Researcher: The target is a YwqK family antitoxin from a Porphyromonas toxin-antitoxin system, possibly just one domain of it, and the binder is a nanobody.

Target sequence: MCLISFGEDRPSPTGVYESRYPDGTLRERCAYKDYKWEGLFERWHPNGQLSERCFYRGGLLDGLSEWWLDNGQISIRRTYKRGKLDGLYEEWYDNGQLKFRVECRCGRPHGLFQEWYDTGELKSSVMCNNGEIEKQWRQ

Starting nanobody: QVQLQESGGGLVQAGGSLRLSCAASGSISEDSTMTWYRQAPGKQREWVATMGPFNYKSYASSVEGRFTLSRDNAKNTVYLQMNSLKPEDTAVYYCNLRPDRPRYWGQGTQVTVSS

Predicted starting complex, target first:
């Protein structure tokens, strides 16, 4: 068995749709308007912990998008406007320490970009201007 | 919907090298994050390495310095070069993509490192 298809879902004109794992546990819940994702999109790990929560408008990511590990720890958090990164973008190590944080605008780094080691110690901190790192730091 | 195919696994002696590929069936967006995970029998899937937006690369501490990510945009493929392999690296390796998530998991690619 190479690939297994779970939950055949088709976009519908408007509505909230769910799919489940074979054991009945909720796997995915998504909202549509006029055949496009609109509003909340959620997905869960097989153990029932939330794995993904994203907001859509008109089929595009718009607002907060978050991803979690199956132990409940946040892994990635991003802010989107009209499908492009715009606002804060953060990632964490699986030990819960912040890995990096970058301010974005119109899909590009714009503002502070910070990076840490998995010990919590700061590794680098730079300013980005319209997608370019103003200084490349040494590692 | 994007689909992912892992390949490049095999049997290798400790200290050896392998190069894994994660090929996407279509264009990968600029803001996509491609993540390698691995799972050994009877264990939870663990994070290995991430190729994120802006060419950001990060590695689990257990593989840092030994594993290297690279990408070939013409082939919509991310590679994981694994050097100095240890028996502890034995696992099925999977890749995942965000936010362009695949509908189906692939079978992964088996890596076996003999002592």
């Amino acid at each position: 068995m190479c690939l297994i298809s779970f939950g055949e879902d088709r976009p519908s004109p408007t509505g909230v749709y769910e799919s489940r794992y074979p054991d009945g546990t909720l796997r995915e819940r998504c909202a549509y308007k006029d055949y496009k994702w609109e509003g909340l999109f959620e997905r869960w790990h097989p153990n029932g912990q939330l794995s993904e929560r994203c907001f859509y408008r008109g089929g595009l990511l718009d607002g907060l998008s978050e991803w979690w590990l199956d132990n409940g720890q946040i892994s990635i958090r991003r802010t989107y406007k009209r499908g492009k990164l715009d606002g804060l973008y953060e990632e964490w190590y699986d030990n819960g320490q912040l890995k990096f944080r970058v301010e974005c605008r119109c899909g590009r780094p714009h503002g502070l970009f910070q990076e840490w080691y998995d010990t919590g110690e700061l590794k680098s901190s730079v300013m980005c201007n319209n997608g370019e790192i103003e200084k490349q730091w040494r590692q | 919907q994007v689909q992912l195919q892992e390949s490049g696994g095999g049997l290798v002696q400790a200290g050896g090298s392998l190069r894994l590929s994660c090929a996407a069936s279509g264009s990968i967006s600029e803001d996509s994050t491609m993540t390698w995970y691995r799972q050994a029998p009877g264990k939870q899937r663990e994070w290995v390495a991430t190729m994120g937006p802006f060419n950001y690369k990060s590695y689990a501490s257990s593989v840092e310095g030994r594993f290297t990510l690279s990408r070939d945009n013409a082939k919509n493929t991310v590679y994981l070069q694994m050097n100095s392999l240890k028996p502890e690296d034995t696992a099925v390796y999977y890749c995942n993509l965000r936010p362009d998530r695949p509908r189906y998991w692939g079978q992964g690619t088996q890596v076996t490192v003999s002592s």

What is the site like?

Modeller: It is mostly a surface of strands, where the target's aromatic Trp67, Tyr89, Phe100 and Phe113 lie among charged residues such as Arg78, Glu91 and Lys99, with loops alongside. Numbering runs sequentially along each chain, without an antibody scheme. All the structures and effects here are unverified predictions from a structural model, not measurements.

Researcher: Each mutant is compared with the parent, the best design so far. If we make Asp100Pro in CDR3, do we lose affinity?

Modeller: Yes, predicted affinity falls, so the parent stays. Neither aspartate nor proline holds a steady contact with the target. The pose shifts, and although the binder's Arg98 and Pro99 gain contacts, proline may restrict the loop unfavorably.

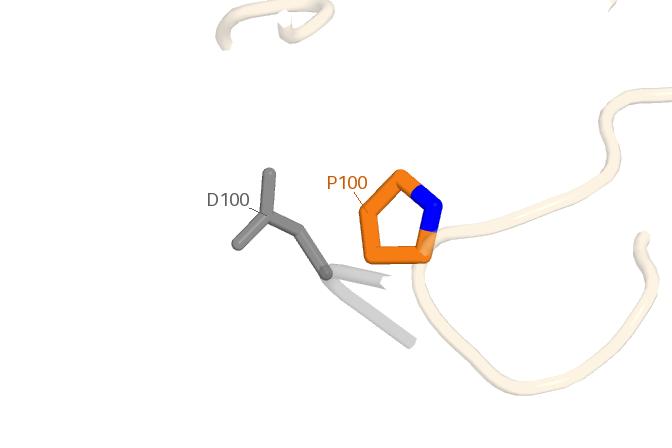
Asp100Pro, with the old side chain gray and the new one orange; target residues, blue in these close-ups, are too distant to appear. In every panel, a dashed line is a polar contact in that particular model; only those that persist from model to model count as bonds in the text.

Researcher: Is binding preserved in the Pro53Phe mutant, in CDR2?

Modeller: No, it's predicted to be reduced, and we keep proline. Proline rests against the target's Tyr89, and phenylalanine reaches Leu85 as well. But the pose moves: the binder's Phe54 loses the target's Leu85 and Cys104, and its Thr33 loses a hydrogen bond to Arg78. The larger ring seems to displace its neighbor.

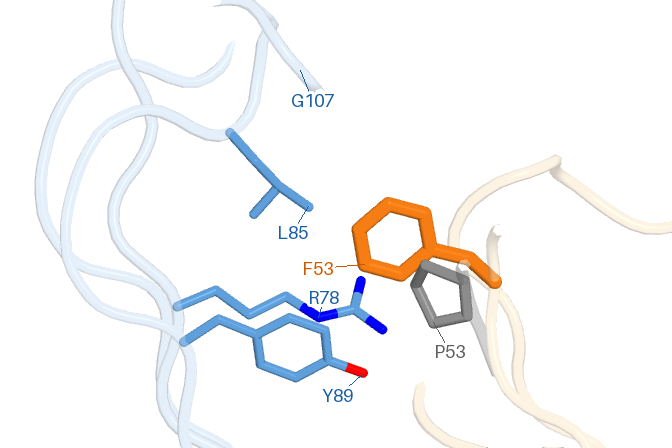
Pro53Phe with target Arg78, Leu85, Tyr89 and Gly107.

Researcher: If Thr33Leu in CDR1 were the only difference from the parent, would binding remain the same?

Modeller: No, it is predicted to increase, and this mutant becomes the parent. Threonine hydrogen-bonds to the target's Arg78, whereas leucine only grazes Ile76, Arg78, Tyr89 and Glu91. The pose shifts, bringing the binder's Pro99 against the target's Ile76. That nonpolar packing may outweigh the lost bond.

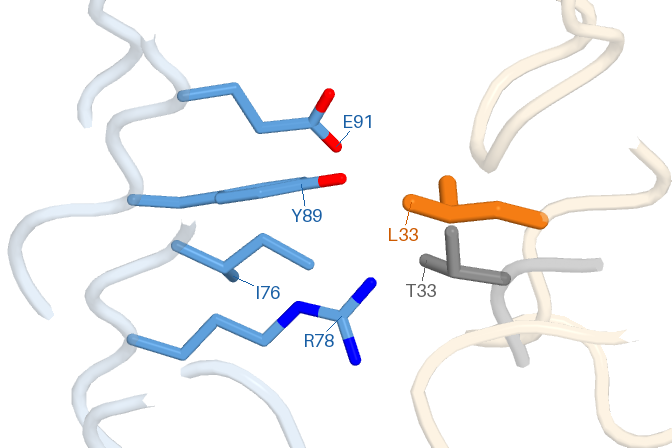
Thr33Leu with target Ile76, Arg78, Tyr89 and Glu91.

Researcher: If we make Arg101Gly in CDR3, does affinity drop?

Modeller: Yes, the predicted drop is large, so arginine stays. Its salt bridge to the target's Glu52 in the starting design is already absent in this parent, and neither it nor glycine has a stable contact. Elsewhere, the binder's Ser58 loses its hydrogen bond to the target's Lys99, while Phe54 gains contact with Gly107. These changes don't readily explain so large a loss.

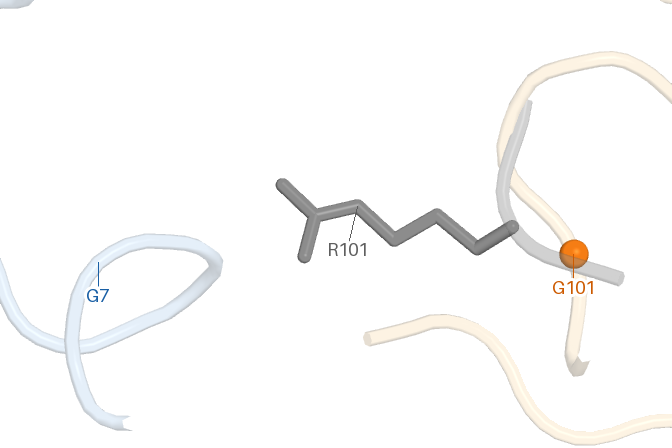
Arg101Gly with target Gly7.

Researcher: Does binding hold up in the Phe54Trp mutant, in CDR2?

Modeller: It holds and improves in the prediction, so Trp54 is carried forward. Phenylalanine lies against the target's Leu85, Tyr89, Cys104, Arg108 and Pro109. Tryptophan keeps these, adds Val102 and Gly107, and hydrogen-bonds to the Gly107 backbone. The larger ring probably fills this mostly nonpolar patch better, and it has an NH donor that phenylalanine lacks.

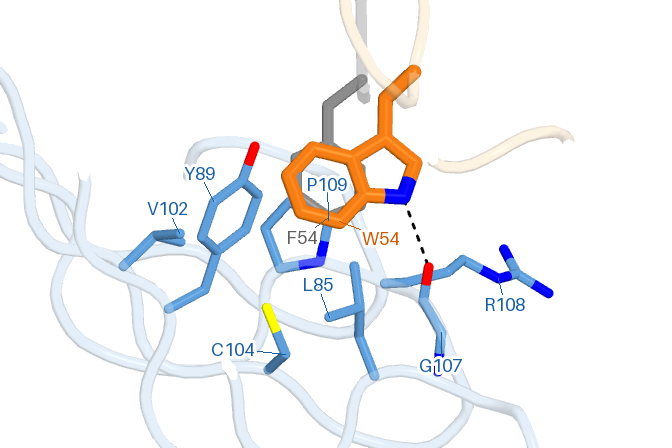
Phe54Trp with target Leu85, Tyr89, Val102, Cys104, Gly107, Arg108 and Pro109.

Researcher: If Arg101Gly were the only change to this new parent, would binding stay the same?

Modeller: Yes, it is expected to stay about the same, and the parent is retained. Arginine merely brushes the target's Ser51, and glycine makes no lasting contact. The earlier penalty evidently depends on the surrounding design.

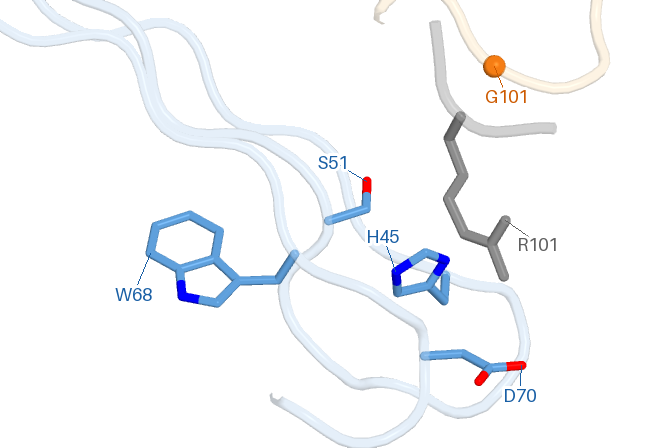
Arg101Gly with target His45, Ser51, Trp68 and Asp70.

Researcher: If we make Asp100Pro now, do we lose affinity?

Modeller: Yes, computed affinity falls, and aspartate stays. Aspartate skims the target's Arg43, while proline settles against Leu61. The pose shifts, costing the binder's Asp31 its packing against the target's Tyr80 and Leu85, and Arg98 its hydrogen bond to Ser75. The local gain seems to cost more elsewhere.

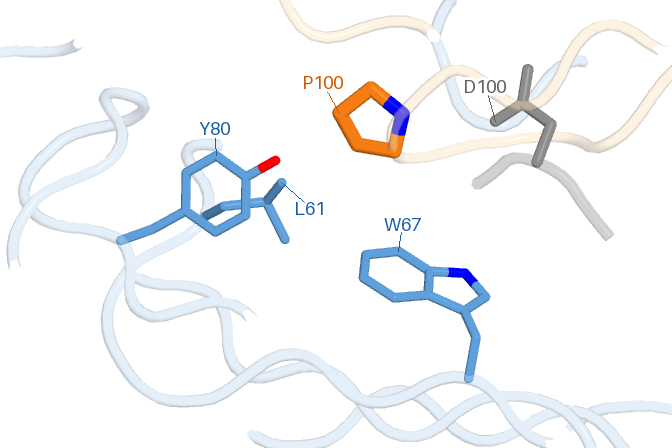
Asp100Pro, the old binder laid onto the new pose, with target Leu61, Trp67 and Tyr80.

Researcher: Is binding preserved in the Asn55Trp mutant, in CDR2?

Modeller: Preserved and improved, according to the model, making this the new parent. Asparagine has no steady partner, but tryptophan reaches the target's Phe113 and Ile133, plausibly covering a hydrophobic surface that was going unused. The binder's Pro53 also gains packing against the target's Phe100, and Arg98 forms a salt bridge with Glu91.

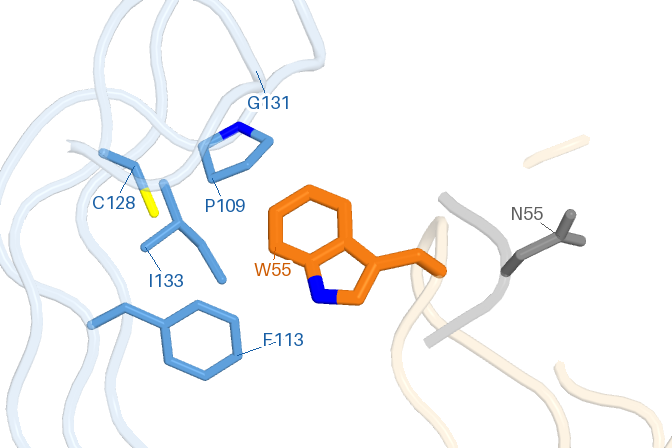
Asn55Trp with target Pro109, Phe113, Cys128, Gly131 and Ile133.

Researcher: With Ser58Arg in CDR2 as the only difference, would binding remain the same?

Modeller: No, it is predicted to decrease sharply, so we keep serine. Serine hydrogen-bonds to the target's Lys99. With arginine the model cannot place the nanobody reliably, so its contacts are unknown. A long, positive side chain beside a lysine could bring both crowding and repulsion.

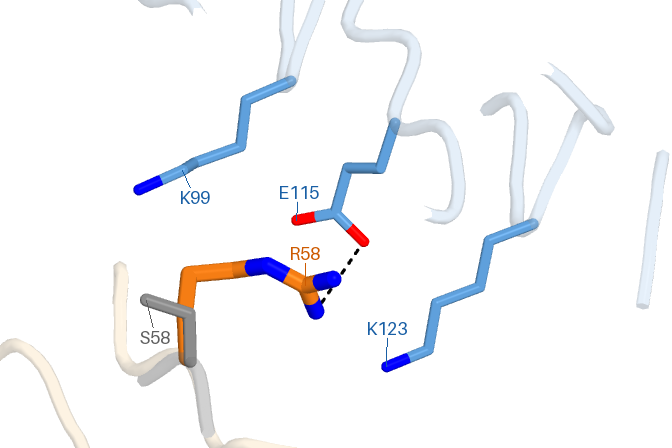
Ser58Arg with target Lys99, Glu115 and Lys123.

Researcher: If we make Pro102Gly in CDR3, do we give up affinity?

Modeller: No, predicted affinity is roughly kept, and the parent stands. Proline has no persistent contact, and glycine only just reaches the target's Arg43. The binder's Arg101 gains a salt bridge to Glu52 and a hydrogen bond to Tyr56, both on the target, with no clear net benefit.

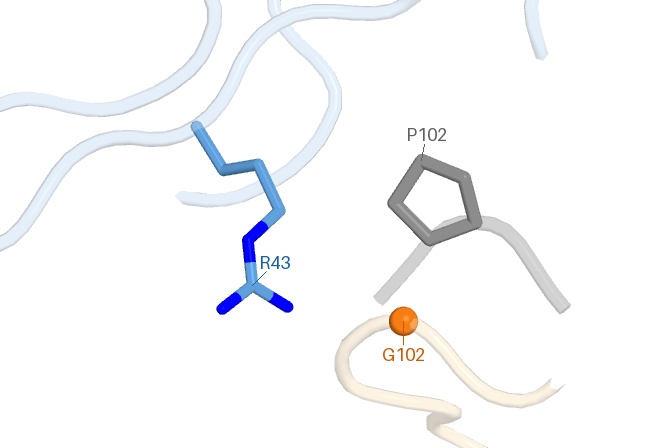
Pro102Gly, the old binder laid onto the new pose, with target Arg43.

Researcher: Is binding preserved in the reverse mutant Trp54Phe?

Modeller: No, modelled binding is reduced, so tryptophan stays. Phenylalanine retains the target's Leu85, Cys104, Arg108 and Pro109, but gives up Tyr89, Val102 and Gly107, including the backbone hydrogen bond. This supports the idea that the patch suits tryptophan's size and its donor.

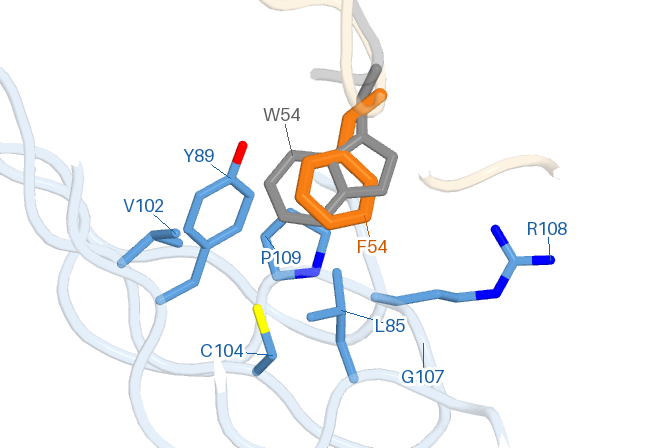
Trp54Phe with target Leu85, Tyr89, Val102, Cys104, Gly107, Arg108 and Pro109.

Researcher: If Asp100Pro alone separated a mutant from the present parent, would binding be unchanged?

Modeller: No, a large decrease is predicted, and the mutation is dropped. Aspartate has no firm contact, and proline hardly meets the target's Leu61. The binder's Asp31 gains a salt bridge to the target's Arg78, but Arg98 loses its bridge to Glu91 and Pro99 comes off Ile76. Proline is disfavored here in each parent tested, probably through its effect on loop shape.

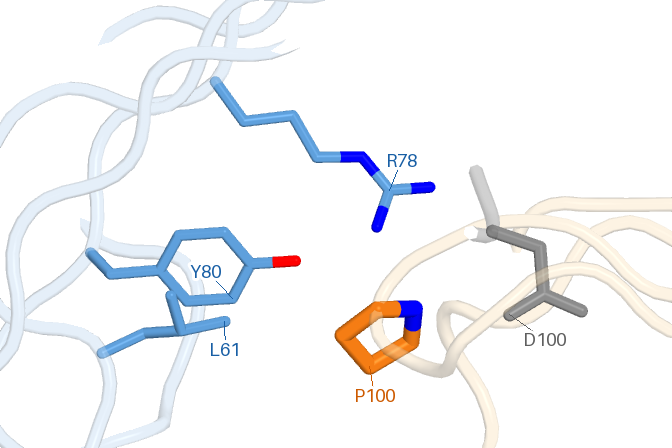
Asp100Pro, the old binder laid onto the new pose, with target Leu61, Arg78 and Tyr80.

Researcher: If we make Gly52Ser in CDR2, do we lose affinity?

Modeller: Yes, predicted affinity falls steeply, and glycine stays. Glycine makes no steady contact, while serine hydrogen-bonds to the target's Glu91. The pose shifts, however, and despite some new packing by the binder's Leu33 and Ser58, Pro53 leaves the target's Phe100 and Trp55 leaves Phe113 and Ile133. Even a small side chain may keep this loop from seating properly.

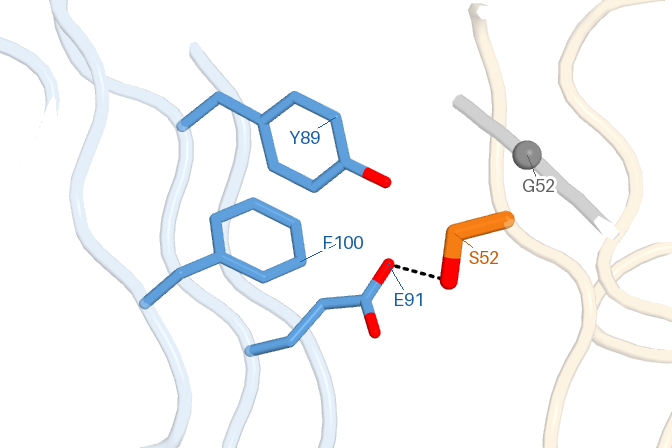
Gly52Ser with target Tyr89, Glu91 and Phe100.

Researcher: Does binding survive in the Pro99Arg mutant, in CDR3?

Modeller: It's greatly reduced in the prediction, so proline stays. Proline nestles against the target's Trp67, Ile76 and Arg78. Arginine keeps only the Trp67 packing and brings its positive charge near Arg78, which is likely repulsive. The pose moves, and new salt bridges form elsewhere, but the binder's Trp47 loses the target's Tyr93 and Lys99, and Pro53 loses Phe100.

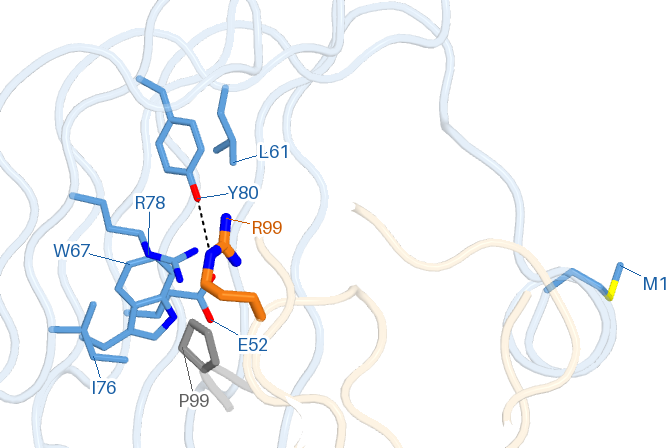
Pro99Arg with target Met1, Glu52, Leu61, Trp67, Ile76, Arg78 and Tyr80.

Researcher: If Arg101Gly were the only difference from this parent, would binding remain the same?

Modeller: Yes, it is computed to remain about the same, and the parent is kept. Neither residue engages the target steadily, though the binder's Arg103 comes near the like-charged target Arg43. Glycine here brings no clear gain in any parent tested.

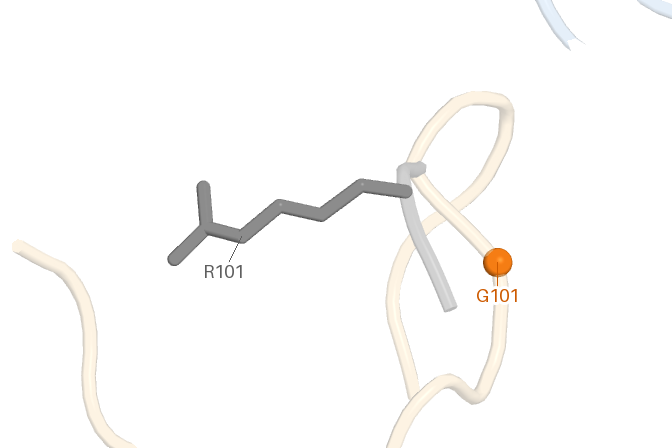
Arg101Gly, the old binder laid onto the new pose, with no target residue close enough to draw.

Researcher: Which design comes out best overall?

Modeller: Thr33Leu/Phe54Trp/Asn55Trp, which has a confidently modelled interface and is predicted to bind far better than the starting nanobody.

Final sequence: QVQLQESGGGLVQAGGSLRLSCAASGSISEDSLMTWYRQAPGKQREWVATMGPWWYKSYASSVEGRFTLSRDNAKNTVYLQMNSLKPEDTAVYYCNLRPDRPRYWGQGTQVTVSS

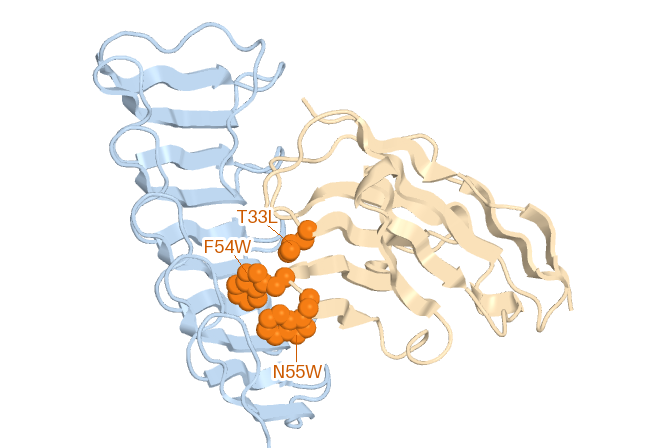
The whole final complex, target pale blue and binder pale orange, with side chains that differ from the start as orange spheres.

Researcher: So what does this target want from a binder?

Modeller: The predictions favor an aromatic CDR2. Trp54 covers the target's patch around Leu85, Tyr89 and Pro109 and bonds to the Gly107 backbone. Trp55 covers Phe113 and Ile133, and Tyr56 lies against Phe100 and Phe113 while bonding to Glu115. Beside them, the binder does best with compact Gly52, Pro53 and Ser58.

Elsewhere, they favor leucine over threonine at binder position 33, and Pro99 against the target's Trp67, Ile76 and Arg78. Contacts that no mutation tests directly include the binder's Trp47 against Tyr93 and Lys99, its Asp31 bonding to Arg78 and Tyr80, and salt bridges from its Glu30, Glu64 and Arg98 to the target's Lys84, Lys123 and Glu91, respectively.

They disfavor arginine at binder positions 58 and 99, near the target's own positive charges, added bulk at 52 or 53, and proline at 100. A new contact tends not to pay when it unseats the packing around it.